The target is the terminase small subunit, with this sequence: MKTSEFVSQARDEIYQGWTQDSYRNDQGVCVLGALDRVALHNLHQGPEETVKARAKAQKEIEKMAEELFPDVWNGSIPALNDSSSTTKDDVLNLLDKTTIGLEERGE

The starting binder is a nanobody, numbered sequentially rather than by an antibody scheme: QWQLVESGGGLVQAGGSLRLSCTASGFSVSDYVMGWYRQTAGNEREWVAFIKTDGTTTYADSVKGRFTISRDNAKNTVYLQMNSLKPEDTAVYYCAAIIISEGYISWGQGTPVTVSS

Predicted structure:
């Protein structure tokens, strides 16, 4: 699967429910939890492509996070996700912009 | 060093059963998603089943009700019980440890299964 499709599916997981300070709870998933859930849903279609897409998706999100959140970003997606200044809309915007950038490159 | 070793493959008549084993070394099978895949010549590997860290199992539609994946943590082994075998189940069967967070899959060497009419 394309990396842009992977990030878009992670965005959909976050839209259904997002949480802080936990991988997963009754409120939803954190960003890394969303990536892992997308990987699990797609492993049957092409496991090597799926795990490569998951690894690239994380790196692309990190690049976009540094651009969008320079005051909060410290190299850690968990730290960004769990920051008291980070909102669900911030996370959705991060994933949307990451997806758009990947689509523009045909990735 | 991480290793996965499959065993239990062989020749069986249609309608028969086989039990495949996958013994891991270097890591615990309970820490990762473990799965079985199969491959016929000239085709990509096809997913068969996986067992998640929480013990939940999922199956390809083509094997539901006939195959069962299970795990024995004390023996560090994953099994695939294959019942009601069909000629279409003929393939090399591969065990996989799926390390999602690292973007990596550890594959076994494969165990061939032949189902004759």
């Amino acid at each position: 699967m394309k990396t842009s499709e992977f990030v878009s599916q992670a965005r959909d997981e976050i839209y259904q429910g997002w949480t802080q300070d936990s991988y997963r709870n009754d409120q939803g998933v954190c960003v890394l939890g969303a990536l892992d859930r997308v990987a699990l849903h797609n492993l049957h279609q092409g496991p090597e492509e799926t795990v490569k897409a998951r690894a690239k998706a994380q790196k692309e999100i990190e690049k976009m996070a540094e651009e969008l959140f320079p005051d909060v970003w410290n190299g850690s997606i968990p730290a960004l996700n769990d920051s008291s200044s980070t909102t669900k809309d911030d996370v959705l915007n991060l994933l949307d912009k990451t997806t758009i950038g990947l689509e523009e490159r045909g990735e | 060093q991480w290793q996965l070793v499959e065993s239990g493959g062989g020749l069986v008549q249609a309608g028969g059963s086989l039990r495949l084993s996958c013994t891991a070394s270097g890591f615990s099978v309970s820490d990762y998603v473990m799965g079985w895949y199969r491959q016929t010549a000239g085709n990509e590997r096809e997913w068969v089943a996986f067992i998640k860290t929480d013990g939940t199992t999922t199956y390809a539609d083509s094997v539901k009700g006939r195959f069962t994946i299970s795990r024995d943590n004390a023996k560090n082994t994953v099994y695939l019980q294959m019942n009601s075998l069909k000629p279409e189940d003929t393939a090399v069967y591969y065990c996989a440890a799926i390390i999602i967070s690292e973007g990596y899959i550890s594959w076994g060497q494969g165990t061939p299964v032949t189902v004759s009419s």

Every structure and outcome here is predicted, and none has been measured.

## Mutant 1: V33L+I100D

V33L+I100D makes predicted binding much weaker than for the starting design, our first baseline. In that design, the binder's Val33 (CDR1) and Ile100 (CDR3) both touch target Leu40, with Ile100 also reaching Asp36, Ala39 and Arg54. The mutant has no reliable pose. A negative charge beside Asp36 could be responsible, but the edits cannot be separated.

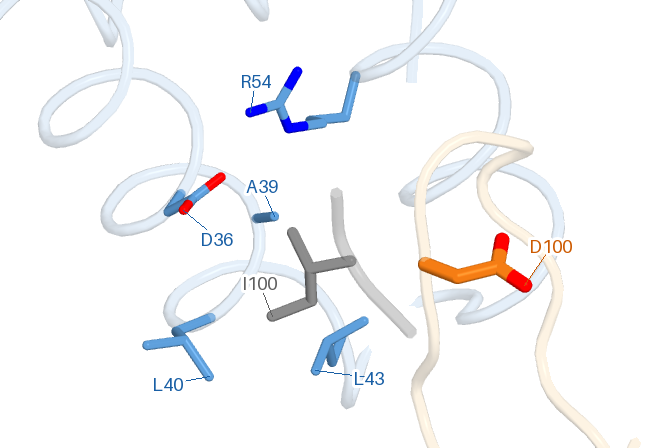
I100D overlaid on the baseline pose near target Asp36, Leu40 and Arg54, with the old side chain gray, the new one orange and target residues blue. Only one of the repeated predictions is pictured each time, with dashes for its possible hydrogen bonds; the description keeps to bonds found in a majority of the models.

## Mutant 2: Y104E

Y104E leaves predicted binding about the same. Tyrosine and glutamate alike only graze target Val51 from this CDR3 position. A hydrogen bond appears between the binder's Ile100 backbone and target Arg54, without evident benefit, and the baseline stays.

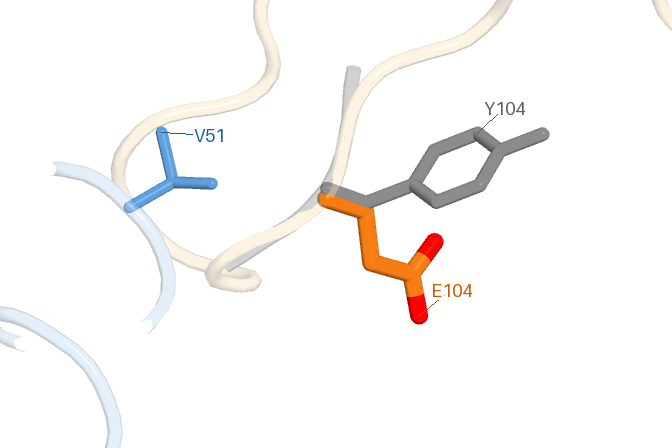
Y104E beside target Val51.

## Mutant 3: I105E

With I105E, predicted binding is weaker. Ile105 in CDR3 rests against target Pro47, Glu48 and Val51, whereas the mutant cannot be placed with confidence. Glutamate probably suits neither the nonpolar surface nor the like charge of Glu48.

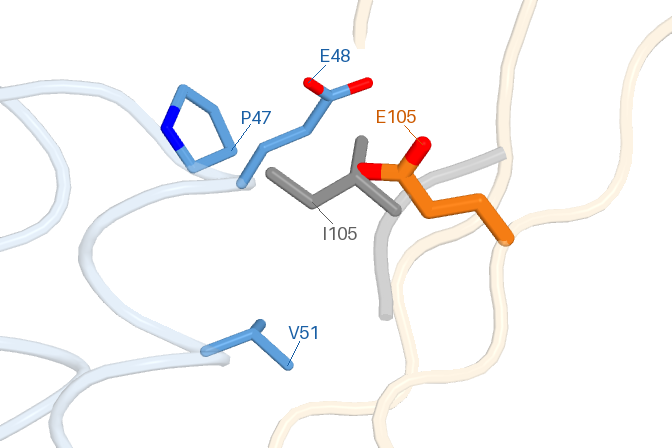
I105E near target Pro47, Glu48 and Val51.

## Mutant 4: T58N

T58N strengthens predicted binding and becomes the baseline. Thr58 in CDR2 has no consistent partner, but Asn58 lies against target His44, perhaps because its amide reaches farther. Elsewhere, binder Trp47 and Phe50 pick up target Pro47 as Trp107 loses it, and binder Val33 takes over target Leu43 from Ile98.

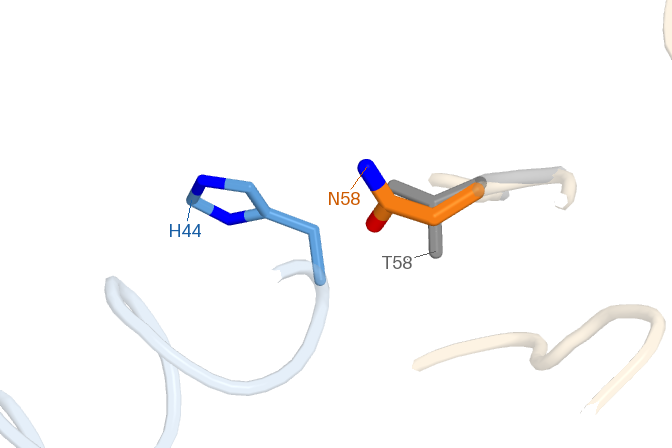
T58N beside target His44, with the old binder overlaid on the new pose.

## Mutant 5: I100L

I100L makes little difference to predicted binding and is not kept. Leucine retains target Asp36 and Ala39 but gives up Leu40 and Arg54. Other changes may compensate: binder Val33 returns to Leu40, and binder Trp107 hydrogen-bonds to target Glu48.

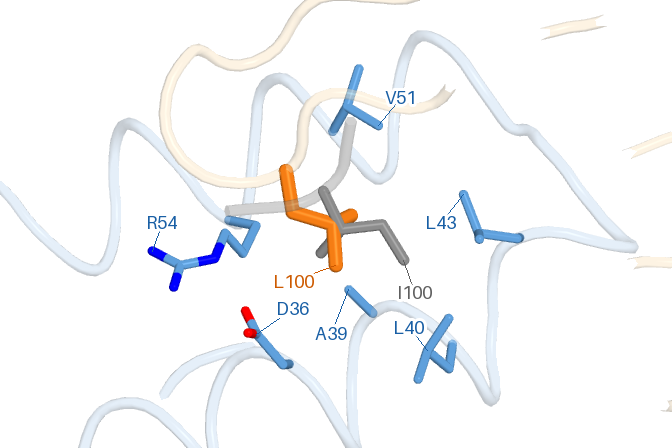
I100L among target Asp36, Ala39, Leu40 and Arg54.

## Mutant 6: V33P+F50Y

For V33P+F50Y, predicted binding is far weaker. In the baseline, Val33 meets target Leu43, while Phe50 in CDR2 covers Leu43, His44 and Pro47. No convincing pose emerges for the mutant. Proline might distort CDR1, or the tyrosine hydroxyl might crowd the interface.

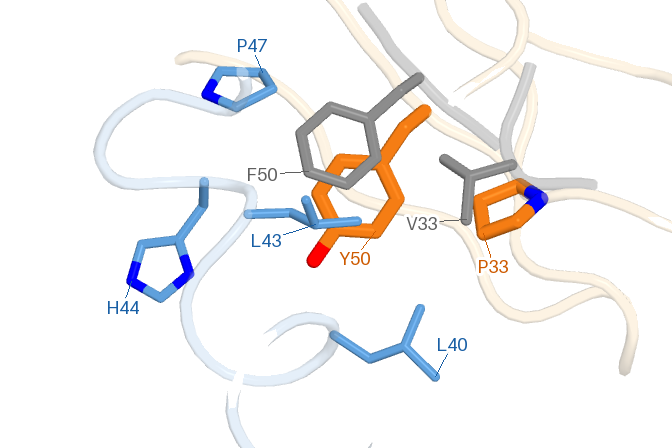
V33P+F50Y near target Leu40, Leu43, His44 and Pro47.

## Mutant 7: I105Y

I105Y sharply weakens predicted binding. The binder's Ile105 sits against target Glu48 and Val51, and with tyrosine the pose becomes uncertain. Taken with I105E, this suggests a site suited to a compact, nonpolar side chain.

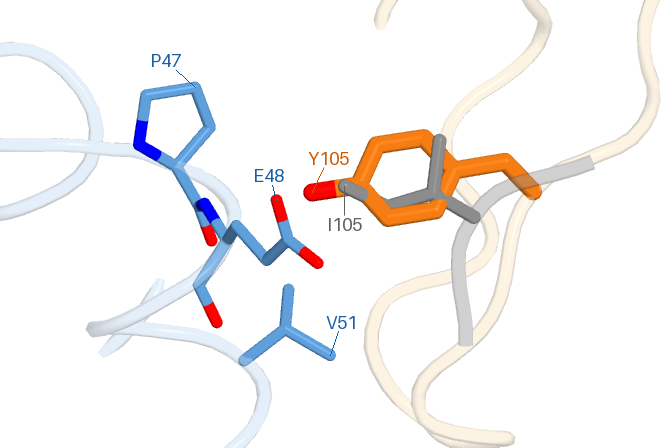
I105Y beside target Pro47, Glu48 and Val51.

## Mutant 8: I98E+I105E

I98E+I105E gives much weaker predicted binding. Within CDR3, Ile98 normally touches target Pro47, and Ile105 touches Glu48 and Val51. The mutant finds no dependable pose. I105E was already unfavorable on the earlier baseline, and burying another carboxylate plausibly adds to the cost.

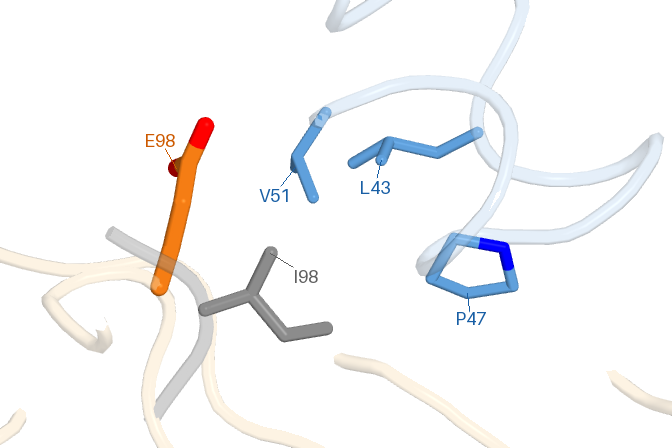
I98E overlaid on the baseline pose near target Leu43, Pro47 and Val51.

## Mutant 9: G103F

G103F weakens predicted binding. Gly103 in CDR3 only skims target Val51 and Ala55, while phenylalanine presses against Arg54 and Ala55. The added contact does not explain the decline, though the bulky ring may strain the loop.

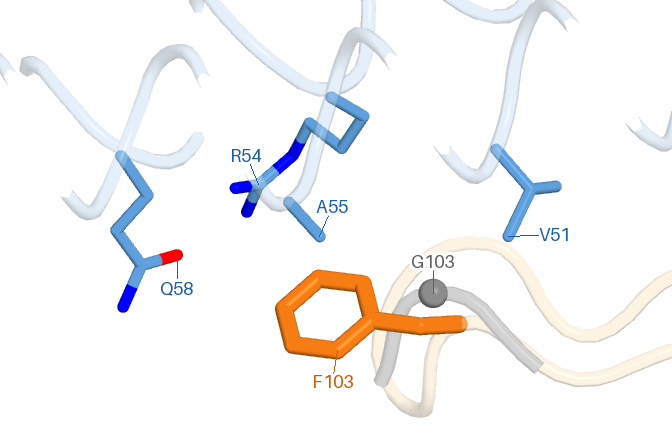
G103F near target Val51, Arg54 and Ala55.

## Mutant 10: S101Q

After S101Q, predicted binding is essentially unchanged, so the baseline stands. Ser101 in CDR3 hardly reaches target Asp36 and Arg54, whereas glutamine contacts Asp36 and hydrogen-bonds to it. Binder Ile105 loses target Val51, however, which may cancel the benefit.

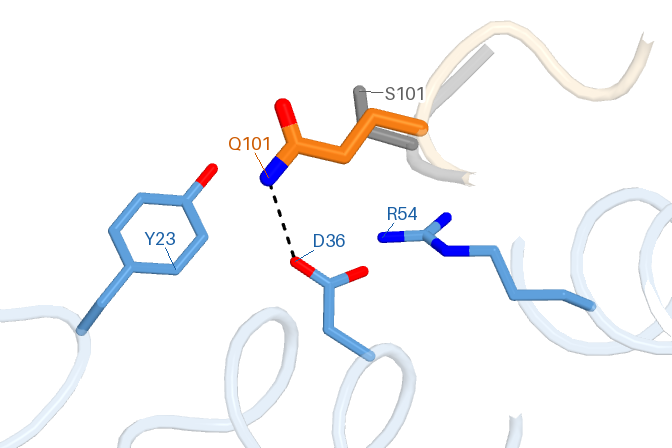
S101Q near target Tyr23, Asp36 and Arg54.

## Mutant 11: F50W

F50W leaves predicted binding far weaker. The binder's Phe50 fits against target Leu43, His44 and Pro47, but tryptophan yields no trustworthy pose. Both are aromatic, so the larger ring's size or shape is the likely problem.

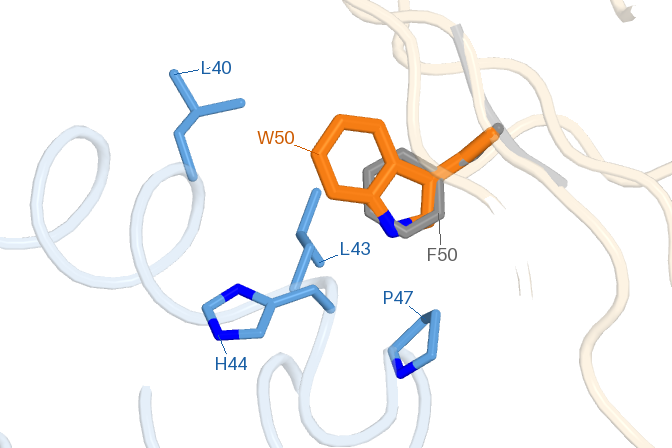
F50W overlaid on the baseline pose near target Leu43, His44 and Pro47.

## Mutant 12: K52Y

With K52Y, predicted binding weakens. Lys52 in CDR2 lies along target Leu40 and hydrogen-bonds to its backbone. Tyrosine keeps the contact but loses the bond, suggesting that lysine's flexible reach and amino group matter. Binder Phe50 also loses target His44, and binder Trp47 and Ile98 lose Pro47.

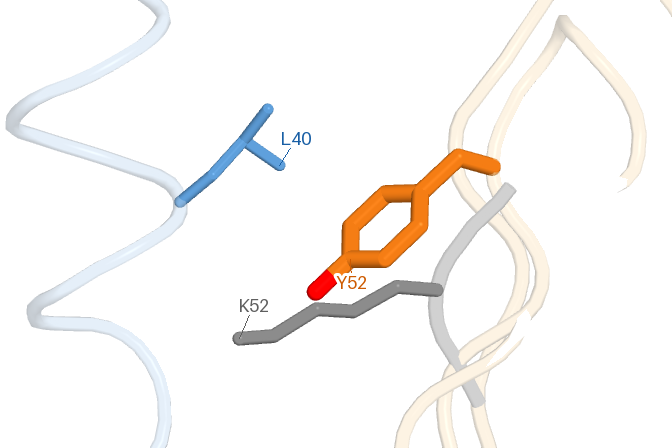
K52Y beside target Leu40.

## Mutant 13: V33W+I100W

The V33W+I100W mutant has weaker predicted binding. Binder Trp33 keeps target Leu43 and adds Asp36, while Trp100 keeps Ala39 and Arg54 but trades Asp36 and Leu40 for Leu43 and Val51. The pose shifts, and binder Phe50 leaves target His44 and Pro47. Together, the large rings seem to displace useful packing.

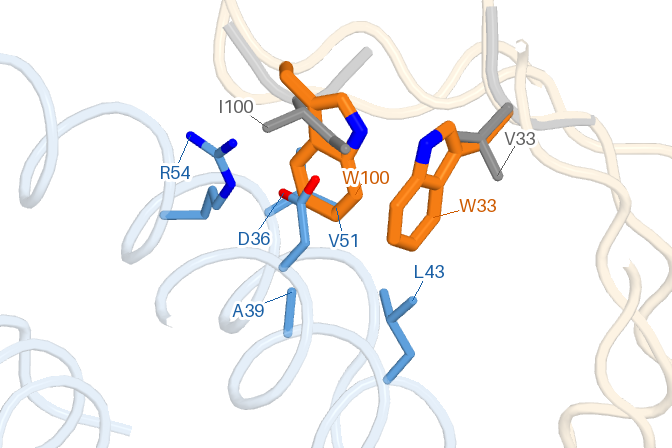
V33W+I100W near target Asp36, Leu43 and Arg54, with the old binder overlaid on the new pose.

## Mutant 14: F50N

F50N results in weaker predicted binding. Where phenylalanine spans target Leu43, His44 and Pro47, asparagine merely brushes Leu43. Binder Lys52 also loses its hydrogen bond to target Leu40. A small polar residue apparently leaves this patch underfilled, just as tryptophan may overfill it.

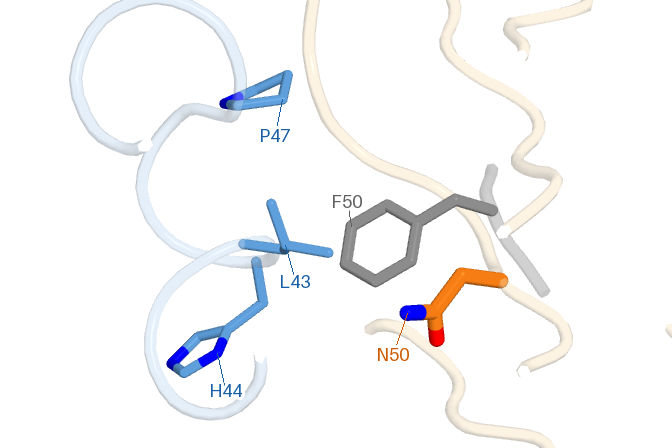
F50N near target Leu43, His44 and Pro47.

## Mutant 15: G103S

G103S makes predicted binding stronger and is carried forward. Where glycine made only glancing contact, serine rests on target Ala55 and hydrogen-bonds to its backbone and to Arg54. The binder's Ser101 backbone also bonds to Arg54, although Ile100 loses target Ala39. Unlike phenylalanine, serine offers a hydroxyl with little bulk, which probably suits this polar spot.

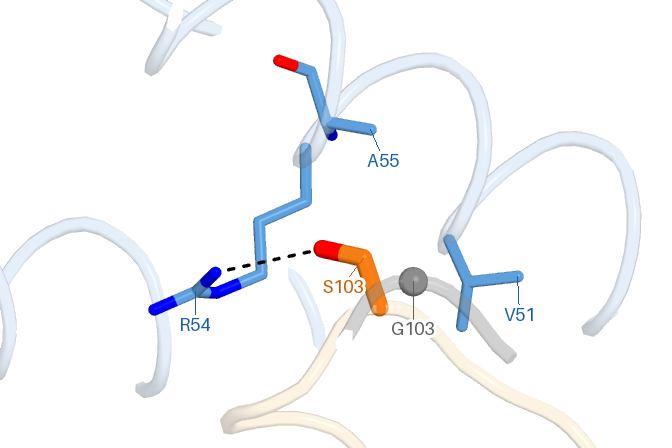
G103S beside target Val51, Arg54 and Ala55.

## Mutant 16: I98V+Y104E

With I98V+Y104E, predicted binding is stronger, and both edits join the baseline. The contacts offer no explanation: binder position 98 still touches target Pro47, and 104 still grazes Val51. Y104E alone was neutral earlier, which hints at a role for valine, but that was on a different baseline.

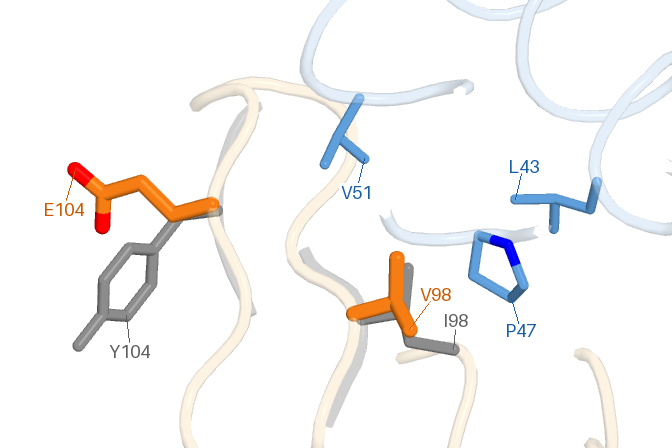
I98V+Y104E near target Leu43, Pro47 and Val51.

## Mutant 17: S101A+S103G

S101A+S103G greatly weakens predicted binding. Both binder positions lose their hydrogen bonds to target Arg54, and 103 also loses its bond to Ala55 and close packing on Val51 and Ala55. Undoing G103S probably contributes. Ser101 bonded through its backbone, which alanine shares, so that loss suggests the loop has moved.

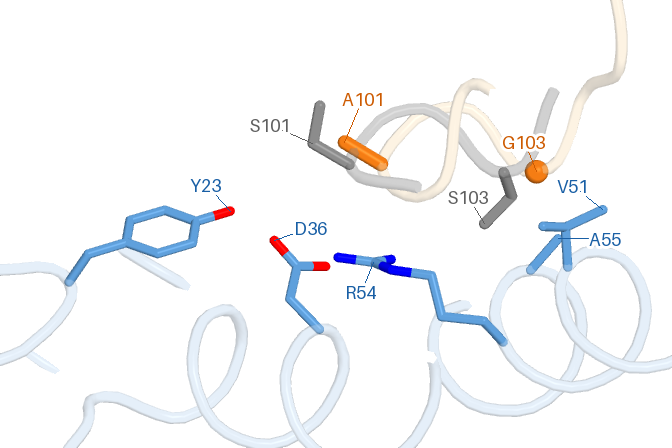
S101A+S103G near target Asp36, Val51, Arg54 and Ala55.

## Mutant 18: V98L

V98L brings weaker predicted binding. Leucine keeps target Pro47 and adds Leu43, but binder Ile100 loses Leu43, Ser103 loses target Val51, and framework Tyr37 loses its hydrogen bond to the target's Glu48 backbone. The longer side chain may nudge its neighbors out of place.

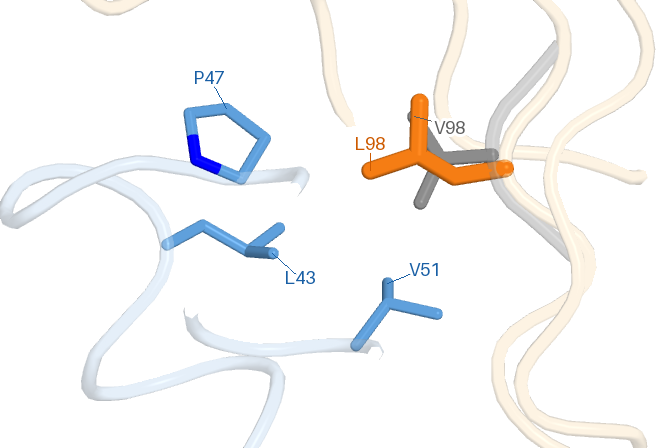
V98L near target Leu43, Pro47 and Val51.

## The final design

The best design is mutant 16, carrying T58N+I98V+G103S+Y104E. Its predicted binding is much stronger than the starting design's, and its interface is modelled with confidence.

Its sequence is: QWQLVESGGGLVQAGGSLRLSCTASGFSVSDYVMGWYRQTAGNEREWVAFIKTDGTTNYADSVKGRFTISRDNAKNTVYLQMNSLKPEDTAVYYCAAVIISESEISWGQGTPVTVSS

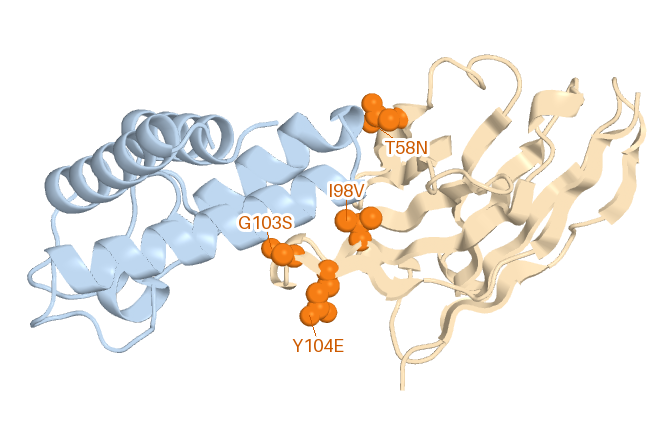
The final complex, with the target pale blue, the binder pale orange and side chains that differ from the start as orange spheres.

## What this target wants

The predictions favor closely fitted nonpolar side chains over the target's helical patch of Leu40, Leu43, Pro47 and Val51. On the binder, that means phenylalanine at 50, isoleucine at 105, isoleucine or leucine at 100, and valine rather than leucine at 98. Val33 and framework Tyr37 and Trp47 complete this surface.

Around it, they favor well-placed polar residues: binder Lys52 bonding to the target's Leu40 backbone, Ser103 bonding to target Arg54 and Ala55, and the CDR3 backbone at 100 and 101 meeting Arg54. Asparagine is preferred to threonine at binder position 58, although its contact with target His44 is not evident in the final model. Binder position 104 accepts tyrosine or glutamate.

The predictions argue against negative charge at binder position 105, and possibly at 98 and 100, where it appears only in paired edits. They also disfavor larger rings at 50, 52, 103 and 105, and a small polar residue at 50. A new contact appears to be worth little when it costs the neighboring residues theirs.